# Nanobody designs against a Lachnospiraceae carrier domain-containing protein

The target was a carrier domain-containing protein from unclassified Lachnospiraceae: MSEGYAMESIIEEICQMLGKDFNVKDEITEDKQKLPLTSFFFGLNAAQLYQLLMAVEEKYNIYFAVSEIEKNGFGTVEEIARLVHLNL

The starting nanobody, numbered sequentially along its chain, was: DVQLVESGGGSVQAGGSLRLSCAASGRISGFSLVAWFRQAPGKEREFVVAIFIVIGITSYADSVKGRFTISVDNAKDTVYLQMNSLKPEDTAVYYCAALGRDSPVRKDTAYWGLGTQVTVSS

Modelled complex:
Amino acid sequence: MSEGYAMESIIEEICQMLGKDFNVKDEITEDKQKLPLTSFFFGLNAAQLYQLLMAVEEKYNIYFAVSEIEKNGFGTVEEIARLVHLNL
Amino acid sequence: DVQLVESGGGSVQAGGSLRLSCAASGRISGFSLVAWFRQAPGKEREFVVAIFIVIGITSYADSVKGRFTISVDNAKDTVYLQMNSLKPEDTAVYYCAALGRDSPVRKDTAYWGLGTQVTVSS
Repeated sequence: MSEGYAMESIIEEICQMLGKDFNVKDEITEDKQKLPLTSFFFGLNAAQLYQLLMAVEEKYNIYFAVSEIEKNGFGTVEEIARLVHLNL
Repeated sequence: DVQLVESGGGSVQAGGSLRLSCAASGRISGFSLVAWFRQAPGKEREFVVAIFIVIGITSYADSVKGRFTISVDNAKDTVYLQMNSLKPEDTAVYYCAALGRDSPVRKDTAYWGLGTQVTVSS
């Protein structure tokens, strides 16, 4: 597994995906990366979170087991980036 | 493979309540998303509610917010839809759907039940 992806790069790519495909217009600063994706700032619903999961798995060519999602979370940009980083 | 069986449908007067059940033949915890859809005669299938099971986040269609509640009983591998303050426009066949994760089936494959009829009389 290549270690070429830094956490910063993964975070930036996830933020770009949120802006492009999930209509998040405002800049996602470091403090926003820790906010729930269901918060008013992001506004994602359950179906959109599932769509984001599939989009992330496709982008990085990985598959997250239920146990990994339970352990690491999937509710914030930071959590998603960490989950990706651990599987690269 | 997993089968989904809906139950709890029936006829009720406007303002009444019904509780639908969606029982899975396998473990419900092996899905990432479970949702209810409904279809009235001559209309397209309409989203009602979803739950992202792993983290417990729910979302409701605007037309049912405040009236419908989804819940999960992992011990019984069953998802419930509590429907209160029912209206004639809620009349439809209600379908349970689930998207797999920890199954040998493809992760993008939805499993659908056969549906249960809900009829609300004015």

All structures and outcomes here are computer predictions, untested by experiment.

## A50V/V54I/L99A

In the starting binder, Ala50 grazed the target's Ala46, Val54 rested on its Val66 and Ile69, and Leu99 lay against its Tyr50. Predicted affinity for A50V/V54I/L99A was compromised. No reliable pose emerged, but shortening Leu99 may have removed useful nonpolar contact.

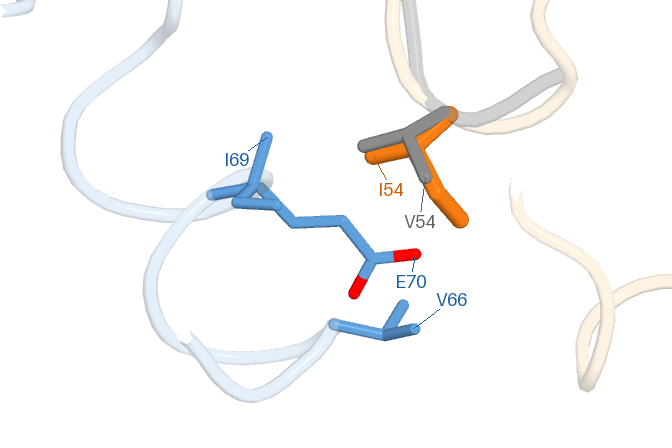
V54I overlaid on the earlier pose near target Val66, Ile69 and Glu70, with the old side chain gray, the new one orange and target residues blue. In every panel, a dashed line is a polar contact in that particular model; the discussion ignores those that don't recur across predictions.

## L33V/F52N/R101I

Binder Leu33 touched target Ala46 and Tyr50, and Phe52 covered target Ala46, Leu49 and Leu53. Binder Arg101 formed a salt bridge with target Glu57 and hydrogen bonds with target Tyr63 and Phe64. In our computational screen, L33V/F52N/R101I was predicted to weaken binding. The pose was uncertain, though trading an aromatic ring for an amide and a charge for a hydrocarbon plausibly mismatched both sites.

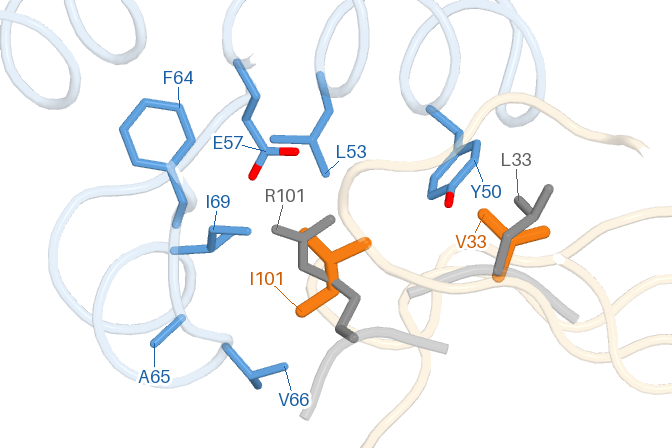
R101I and L33V overlaid on the earlier pose near target Tyr50, Glu57 and Phe64.

## F52R/S59Y/R101A

This design again replaced binder Phe52 and Arg101, along with Ser59, which sat against target Asn45. Once F52R/S59Y/R101A was made, the binder was expected to grip more loosely than the working design, still the starting sequence. It could not be placed confidently. Arginine probably suited the nonpolar patch poorly, and alanine cannot form a salt bridge.

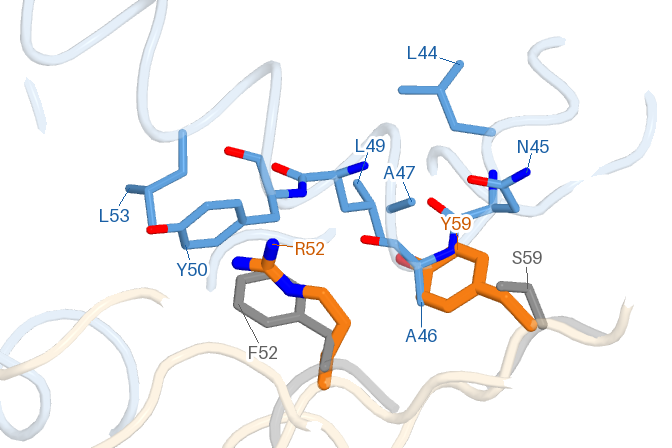
F52R and S59Y overlaid on the earlier pose near target Asn45, Ala46 and Leu49.

## S29G/S32R/G100K

Binder Ser29 brushed target Val66, while Ser32 leaned on target Tyr50 and Gly100 just reached it. S29G/S32R/G100K rendered the binder less potent at binding in the prediction. Without a dependable pose, I can only suggest that long, positive side chains were awkward beside that ring.

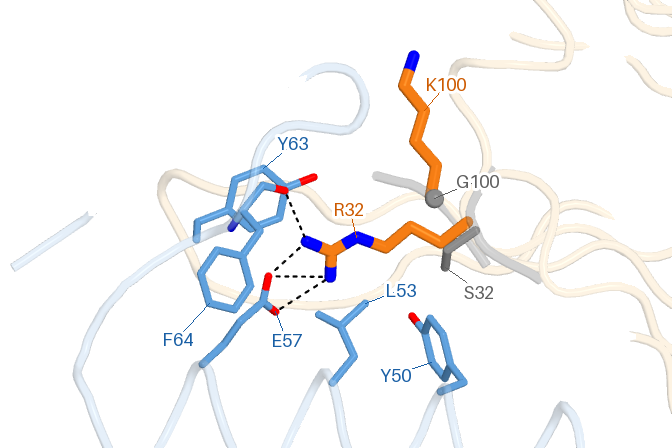
S32R and G100K near target Tyr50, Leu53 and Glu57.

## S29E/I51R/R101K

Binder Ser29 and Ile51 lay at the fringes of target Val66 and Ala46, respectively, and Arg101 held target Glu57. So here was the deal with S29E/I51R/R101K: it was predicted to bind worse. No trustworthy pose resulted. Lysine keeps arginine's charge with less hydrogen-bonding capacity, but either other change could have been responsible.

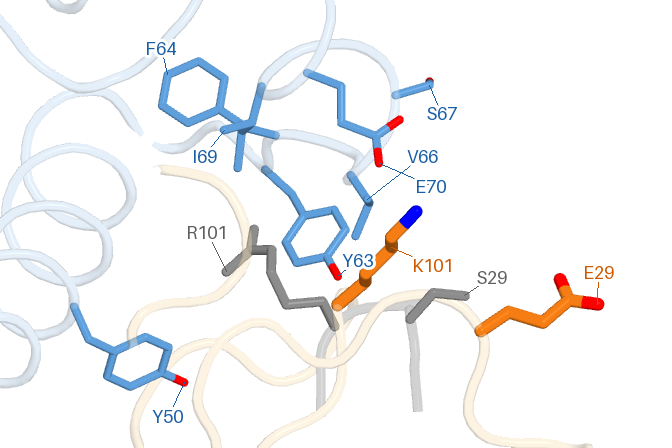
R101K and S29E overlaid on the earlier pose near target Tyr63, Phe64 and Val66.

## L33I/I51Q/D102N

Binder Leu33 met target Ala46 and Tyr50, Ile51 skimmed that same alanine, and Asp102 touched target Val66. Following L33I/I51Q/D102N, the binder was expected to bind less tightly. Its placement was too uncertain for contacts to explain why.

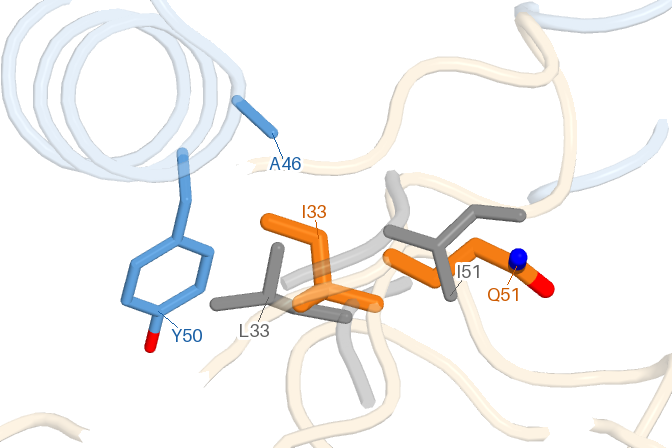
L33I and I51Q near target Ala46 and Tyr50.

## I53V/V54P/I57A

In the binder's CDR2 loop, Ile53 had no lasting target contact, Val54 lay on target Val66 and Ile69, and Ile57 on target Leu49. Predicted affinity for I53V/V54P/I57A was greatly improved, and this became the working design.

Binder Val53 still made no steady contact, Pro54 kept target Ile69, and Ala57 only grazed target Thr38, Ala46 and Leu49. Meanwhile, binder Phe52 gained target Phe74. Proline restricts the backbone and alanine frees space, so together they may have seated the loop better, though no change was tested alone.

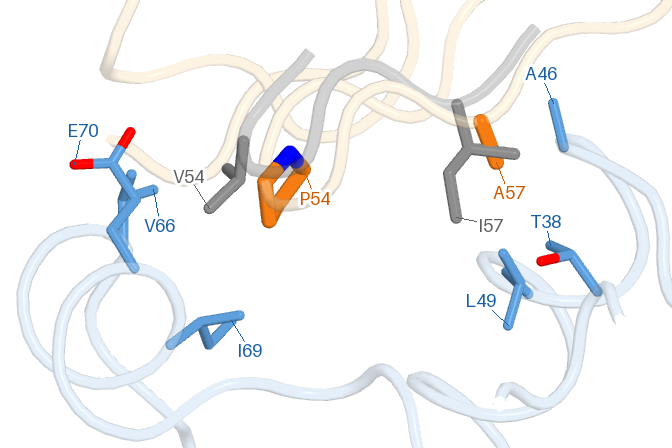
V54P and I57A near target Thr38, Ala46, Leu49 and Ile69.

## G30D/F31L/K107R

In the new working design, binder Gly30, Phe31 and Lys107 all lacked steady target contacts. Our screen predicted that G30D/F31L/K107R would weaken binding. Binder Arg107 gained a salt bridge with target Glu57 and a backbone hydrogen bond to target Tyr50, but Arg101 lost target Val66. The contacts did not clearly explain the decline; an added salt bridge was no guarantee of progress.

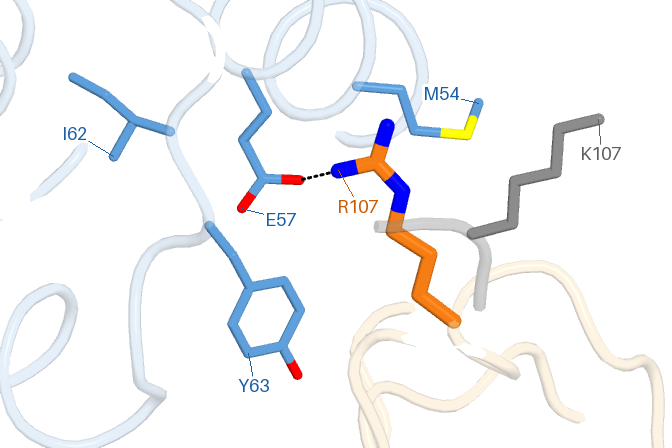
K107R near target Met54, Glu57 and Tyr63.

## A50L/V105D/D108V

Binder Ala50 lightly touched target Ala46, Val105 had no regular partner, and Asp108 hydrogen-bonded to target Tyr50. With A50L/V105D/D108V made, the modelled grip was far looser than the working design's. Binder Leu50 pressed on target Ala46, which Leu33 lost, and Val108 merely skimmed target Tyr50 and Met54. Valine's side chain cannot accept a hydrogen bond, which probably contributed.

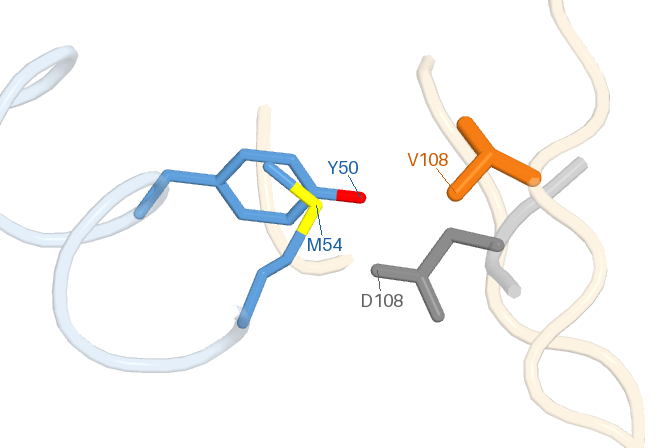
D108V near target Tyr50 and Met54.

## S32D/I51P/I55V

Binder Ser32 sat on target Tyr50, Ile51 brushed target Ala46, and Ile55 rested on target Phe74. S32D/I51P/I55V rendered the binder much less potent in the prediction, with no credible pose. A charge against the tyrosine ring, or proline disrupting the strand entering CDR2, might account for that.

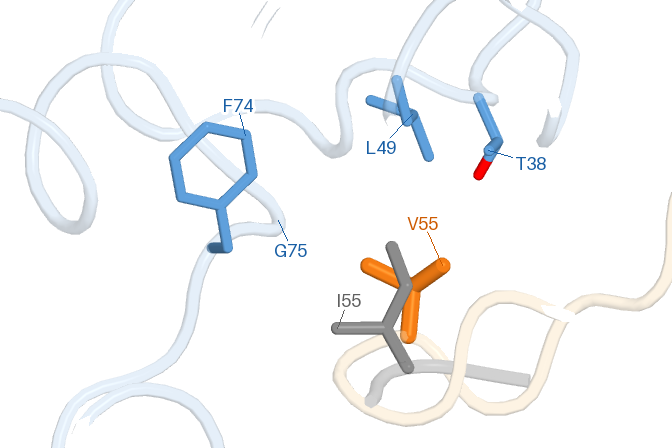
I55V near target Thr38, Leu49 and Phe74.

## G100Q

Gly100, in the binder's CDR3, made no persistent target contact. Here was the deal with G100Q: it was predicted to bind better, and it was carried forward.

The glutamine made no steady contact either, but its neighbors shifted. Target Tyr63 gained hydrogen bonds with binder Asp108 and Asp102, the latter involving backbone, and packing from Arg106. Binder Ser59 and Arg101 lost backbone hydrogen bonds with target Ala46 and Tyr63, respectively. I infer that replacing a flexible glycine favored a loop shape suited to that tyrosine.

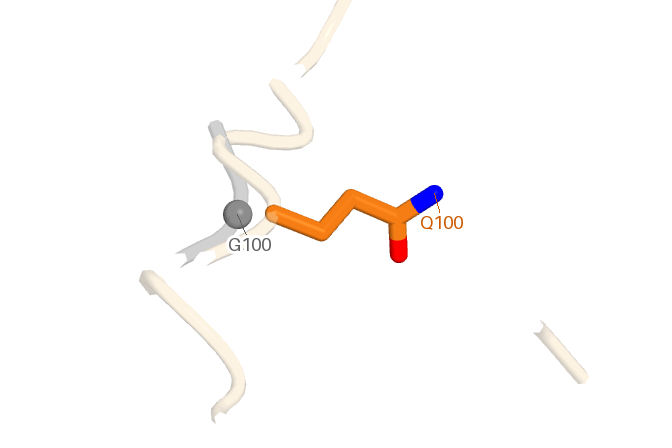
G100Q, with no target residue close enough to be drawn.

## F52L

Binder Phe52 now spanned target Ala46, Leu49, Tyr50, Leu53 and Phe74. Following F52L, the binder was expected to bind far less tightly. Leucine retained only target Ala46 and Leu49. Binder Phe31 moved onto target Tyr50, Leu53 and Ile69, while Ser32 and Pro54 lost packing. This lone change suggested that being nonpolar was insufficient: the site seemed to need the ring's breadth.

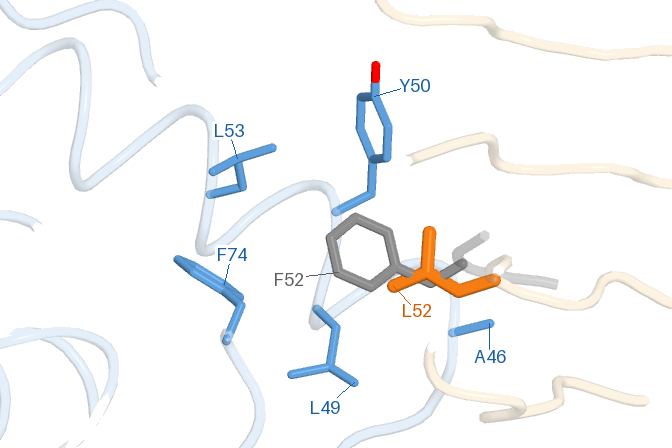
F52L near target Ala46, Leu49, Tyr50, Leu53 and Phe74.

## G30D/S32L/S103L

Binder Gly30 grazed target Val66, Ser32 lay on target Tyr50, and Ser103 just reached target Tyr63. Predicted affinity for G30D/S32L/S103L was improved, making it the working design.

Binder Leu32 covered target Tyr50, Leu53 and Val66, Leu103 lay on target Tyr63 and Ala65, and Asp30 stayed peripheral. Binder Arg101 gained a hydrogen bond to target Tyr63, though it, Leu33 and Asp102 gave up other contacts. The leucines probably buried nonpolar surface that serine could not, but the credit belongs to the set.

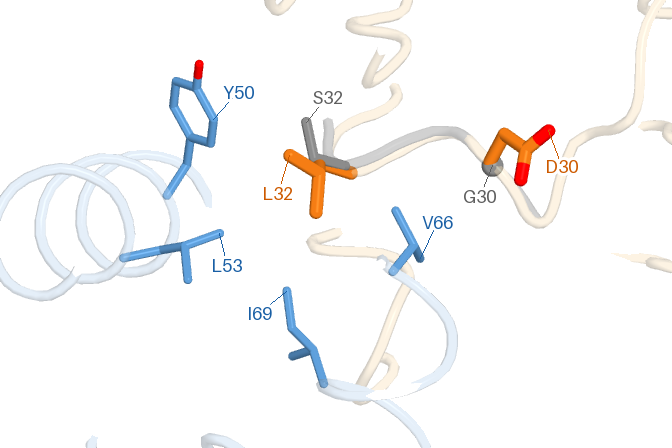
S32L and G30D near target Tyr50, Leu53 and Val66.

## P54E/S59Q/K107G

Binder Pro54 rested on target Ile69 and Glu70. Binder Ser59 touched target Asn45 and again hydrogen-bonded to the target's Ala46 backbone, while Lys107 bonded through its backbone to target Tyr63. In our screen, P54E/S59Q/K107G was predicted to weaken binding sharply.

Binder Gly107 kept its bond, but Gln59 lost the serine's, and Phe52 left target Phe74. Binder Glu54 sat close to target Glu70, so repulsion between like charges was a likely contributor.

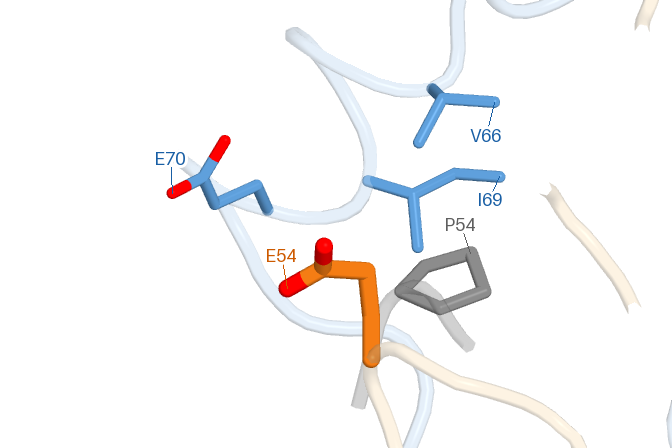
P54E near target Val66, Ile69 and Glu70.

## F52V/R106L/D108M

Binder Phe52 covered target Ala46, Leu49, Tyr50 and Phe74, Arg106 lay on target Tyr63, and Asp108 hydrogen-bonded to both tyrosines. Once F52V/R106L/D108M was made, the expected grip was much looser than the working design's. No pose was convincing, but losing both the ring and the carboxylate offered a plausible reason.

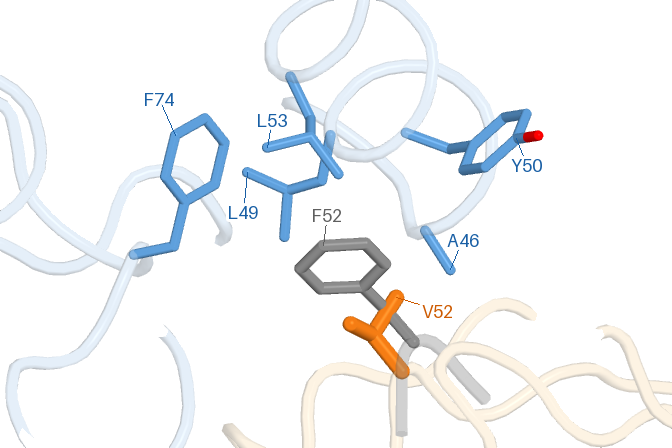
F52V near target Ala46, Leu49, Tyr50 and Phe74.

## F52S/I55V/K107R

Binder Phe52 and Ile55 shared target Phe74, and the backbone of Lys107 bonded to target Tyr63. F52S/I55V/K107R rendered the binder far less potent in the prediction. Binder Val55 and Arg107 preserved those contacts, whereas Ser52 only brushed target Ala46. The missing ring was the likeliest cause.

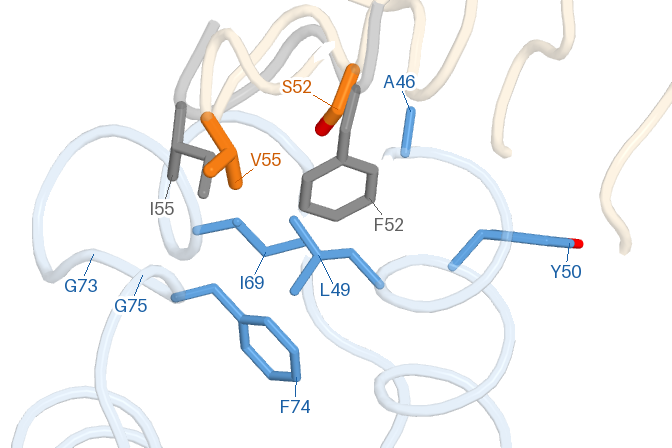
F52S and I55V near target Ala46, Leu49 and Phe74.

## L32I/S59P/D108E

Binder Leu32 covered target Tyr50, Leu53 and Val66, Ser59 held target Asn45 and Ala46, and Asp108 linked target Tyr50 and Tyr63. So here was the deal with L32I/S59P/D108E: its computed binding was much worse. Binder Ile32 kept the leucine's partners, but Pro59 lost steady contact and the longer Glu108 bonded only to target Tyr50. The lost hydrogen bonds may have outweighed new packing elsewhere.

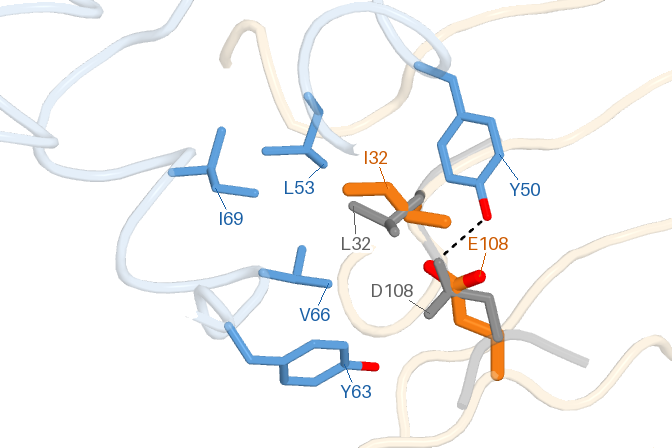
L32I and D108E near target Tyr50, Leu53, Tyr63 and Val66.

## F52M/P54M/R106L

Binder Phe52 filled the patch around target Leu49, Pro54 met target Ile69 and Glu70, and Arg106 lay on target Tyr63. Following F52M/P54M/R106L, the binder was expected to bind far less tightly. Binder Met54 added target Val66 and Leu106 kept target Tyr63, but Met52 held only target Leu49. Flexible methionine apparently could not replace the flat ring, and losing proline's rigidity may also have mattered.

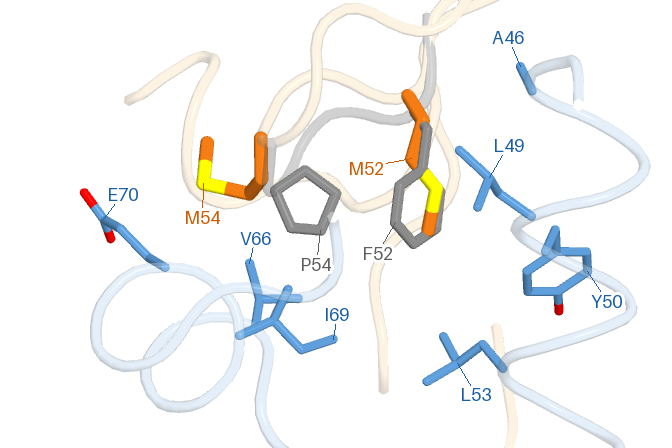
F52M and P54M near target Leu49, Val66, Ile69 and Glu70.

## The final design

The best design combined I53V/V54P/I57A, G100Q and G30D/S32L/S103L. It had a confidently modelled interface and was predicted to bind far better than the start.

Its sequence was: DVQLVESGGGSVQAGGSLRLSCAASGRISDFLLVAWFRQAPGKEREFVVAIFVPIGATSYADSVKGRFTISVDNAKDTVYLQMNSLKPEDTAVYYCAALQRDLPVRKDTAYWGLGTQVTVSS

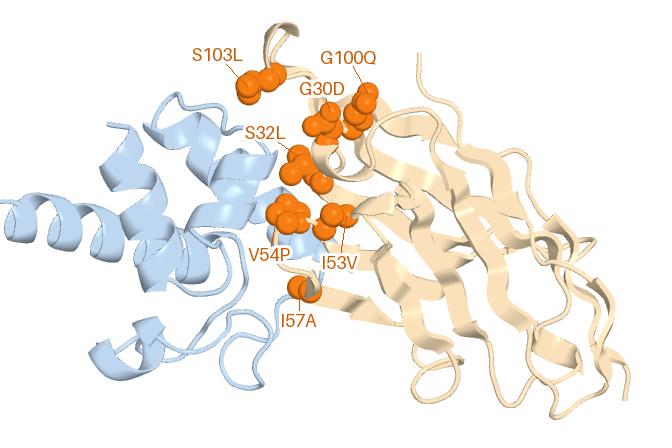
The whole final complex, with the target pale blue, the binder pale orange and side chains that differ from the start as orange spheres.

## What this target wants

The predictions favored broad nonpolar coverage of the target's helical surface. Binder Phe52 had the clearest support, spanning target Ala46, Leu49, Tyr50 and Phe74. Around it, binder Leu32 and Leu99 covered target Tyr50, Leu33 met target Ala46 and Ala47, Pro54 met target Ile69, and Ile55 met target Phe74.

Around target Tyr63, the predictions favored packing from binder Leu103 and Arg106, backed by well-placed polar groups. Binder Arg101 paired with target Glu57 and hydrogen-bonded to target Tyr63 and Phe64, while the short Asp108 linked both target tyrosines. Elsewhere, the small binder Ser59 reached the backbone of target Ala46. Loop shape seemed to count too, since glutamine outperformed glycine at binder position 100 without steady target contact.

The predictions argued most directly against giving up the ring at binder position 52. They also cautioned against a negative charge at binder position 54, beside target Glu70, and against replacing binder Ser59, Arg101 or Asp108, although those warnings came only from combined changes.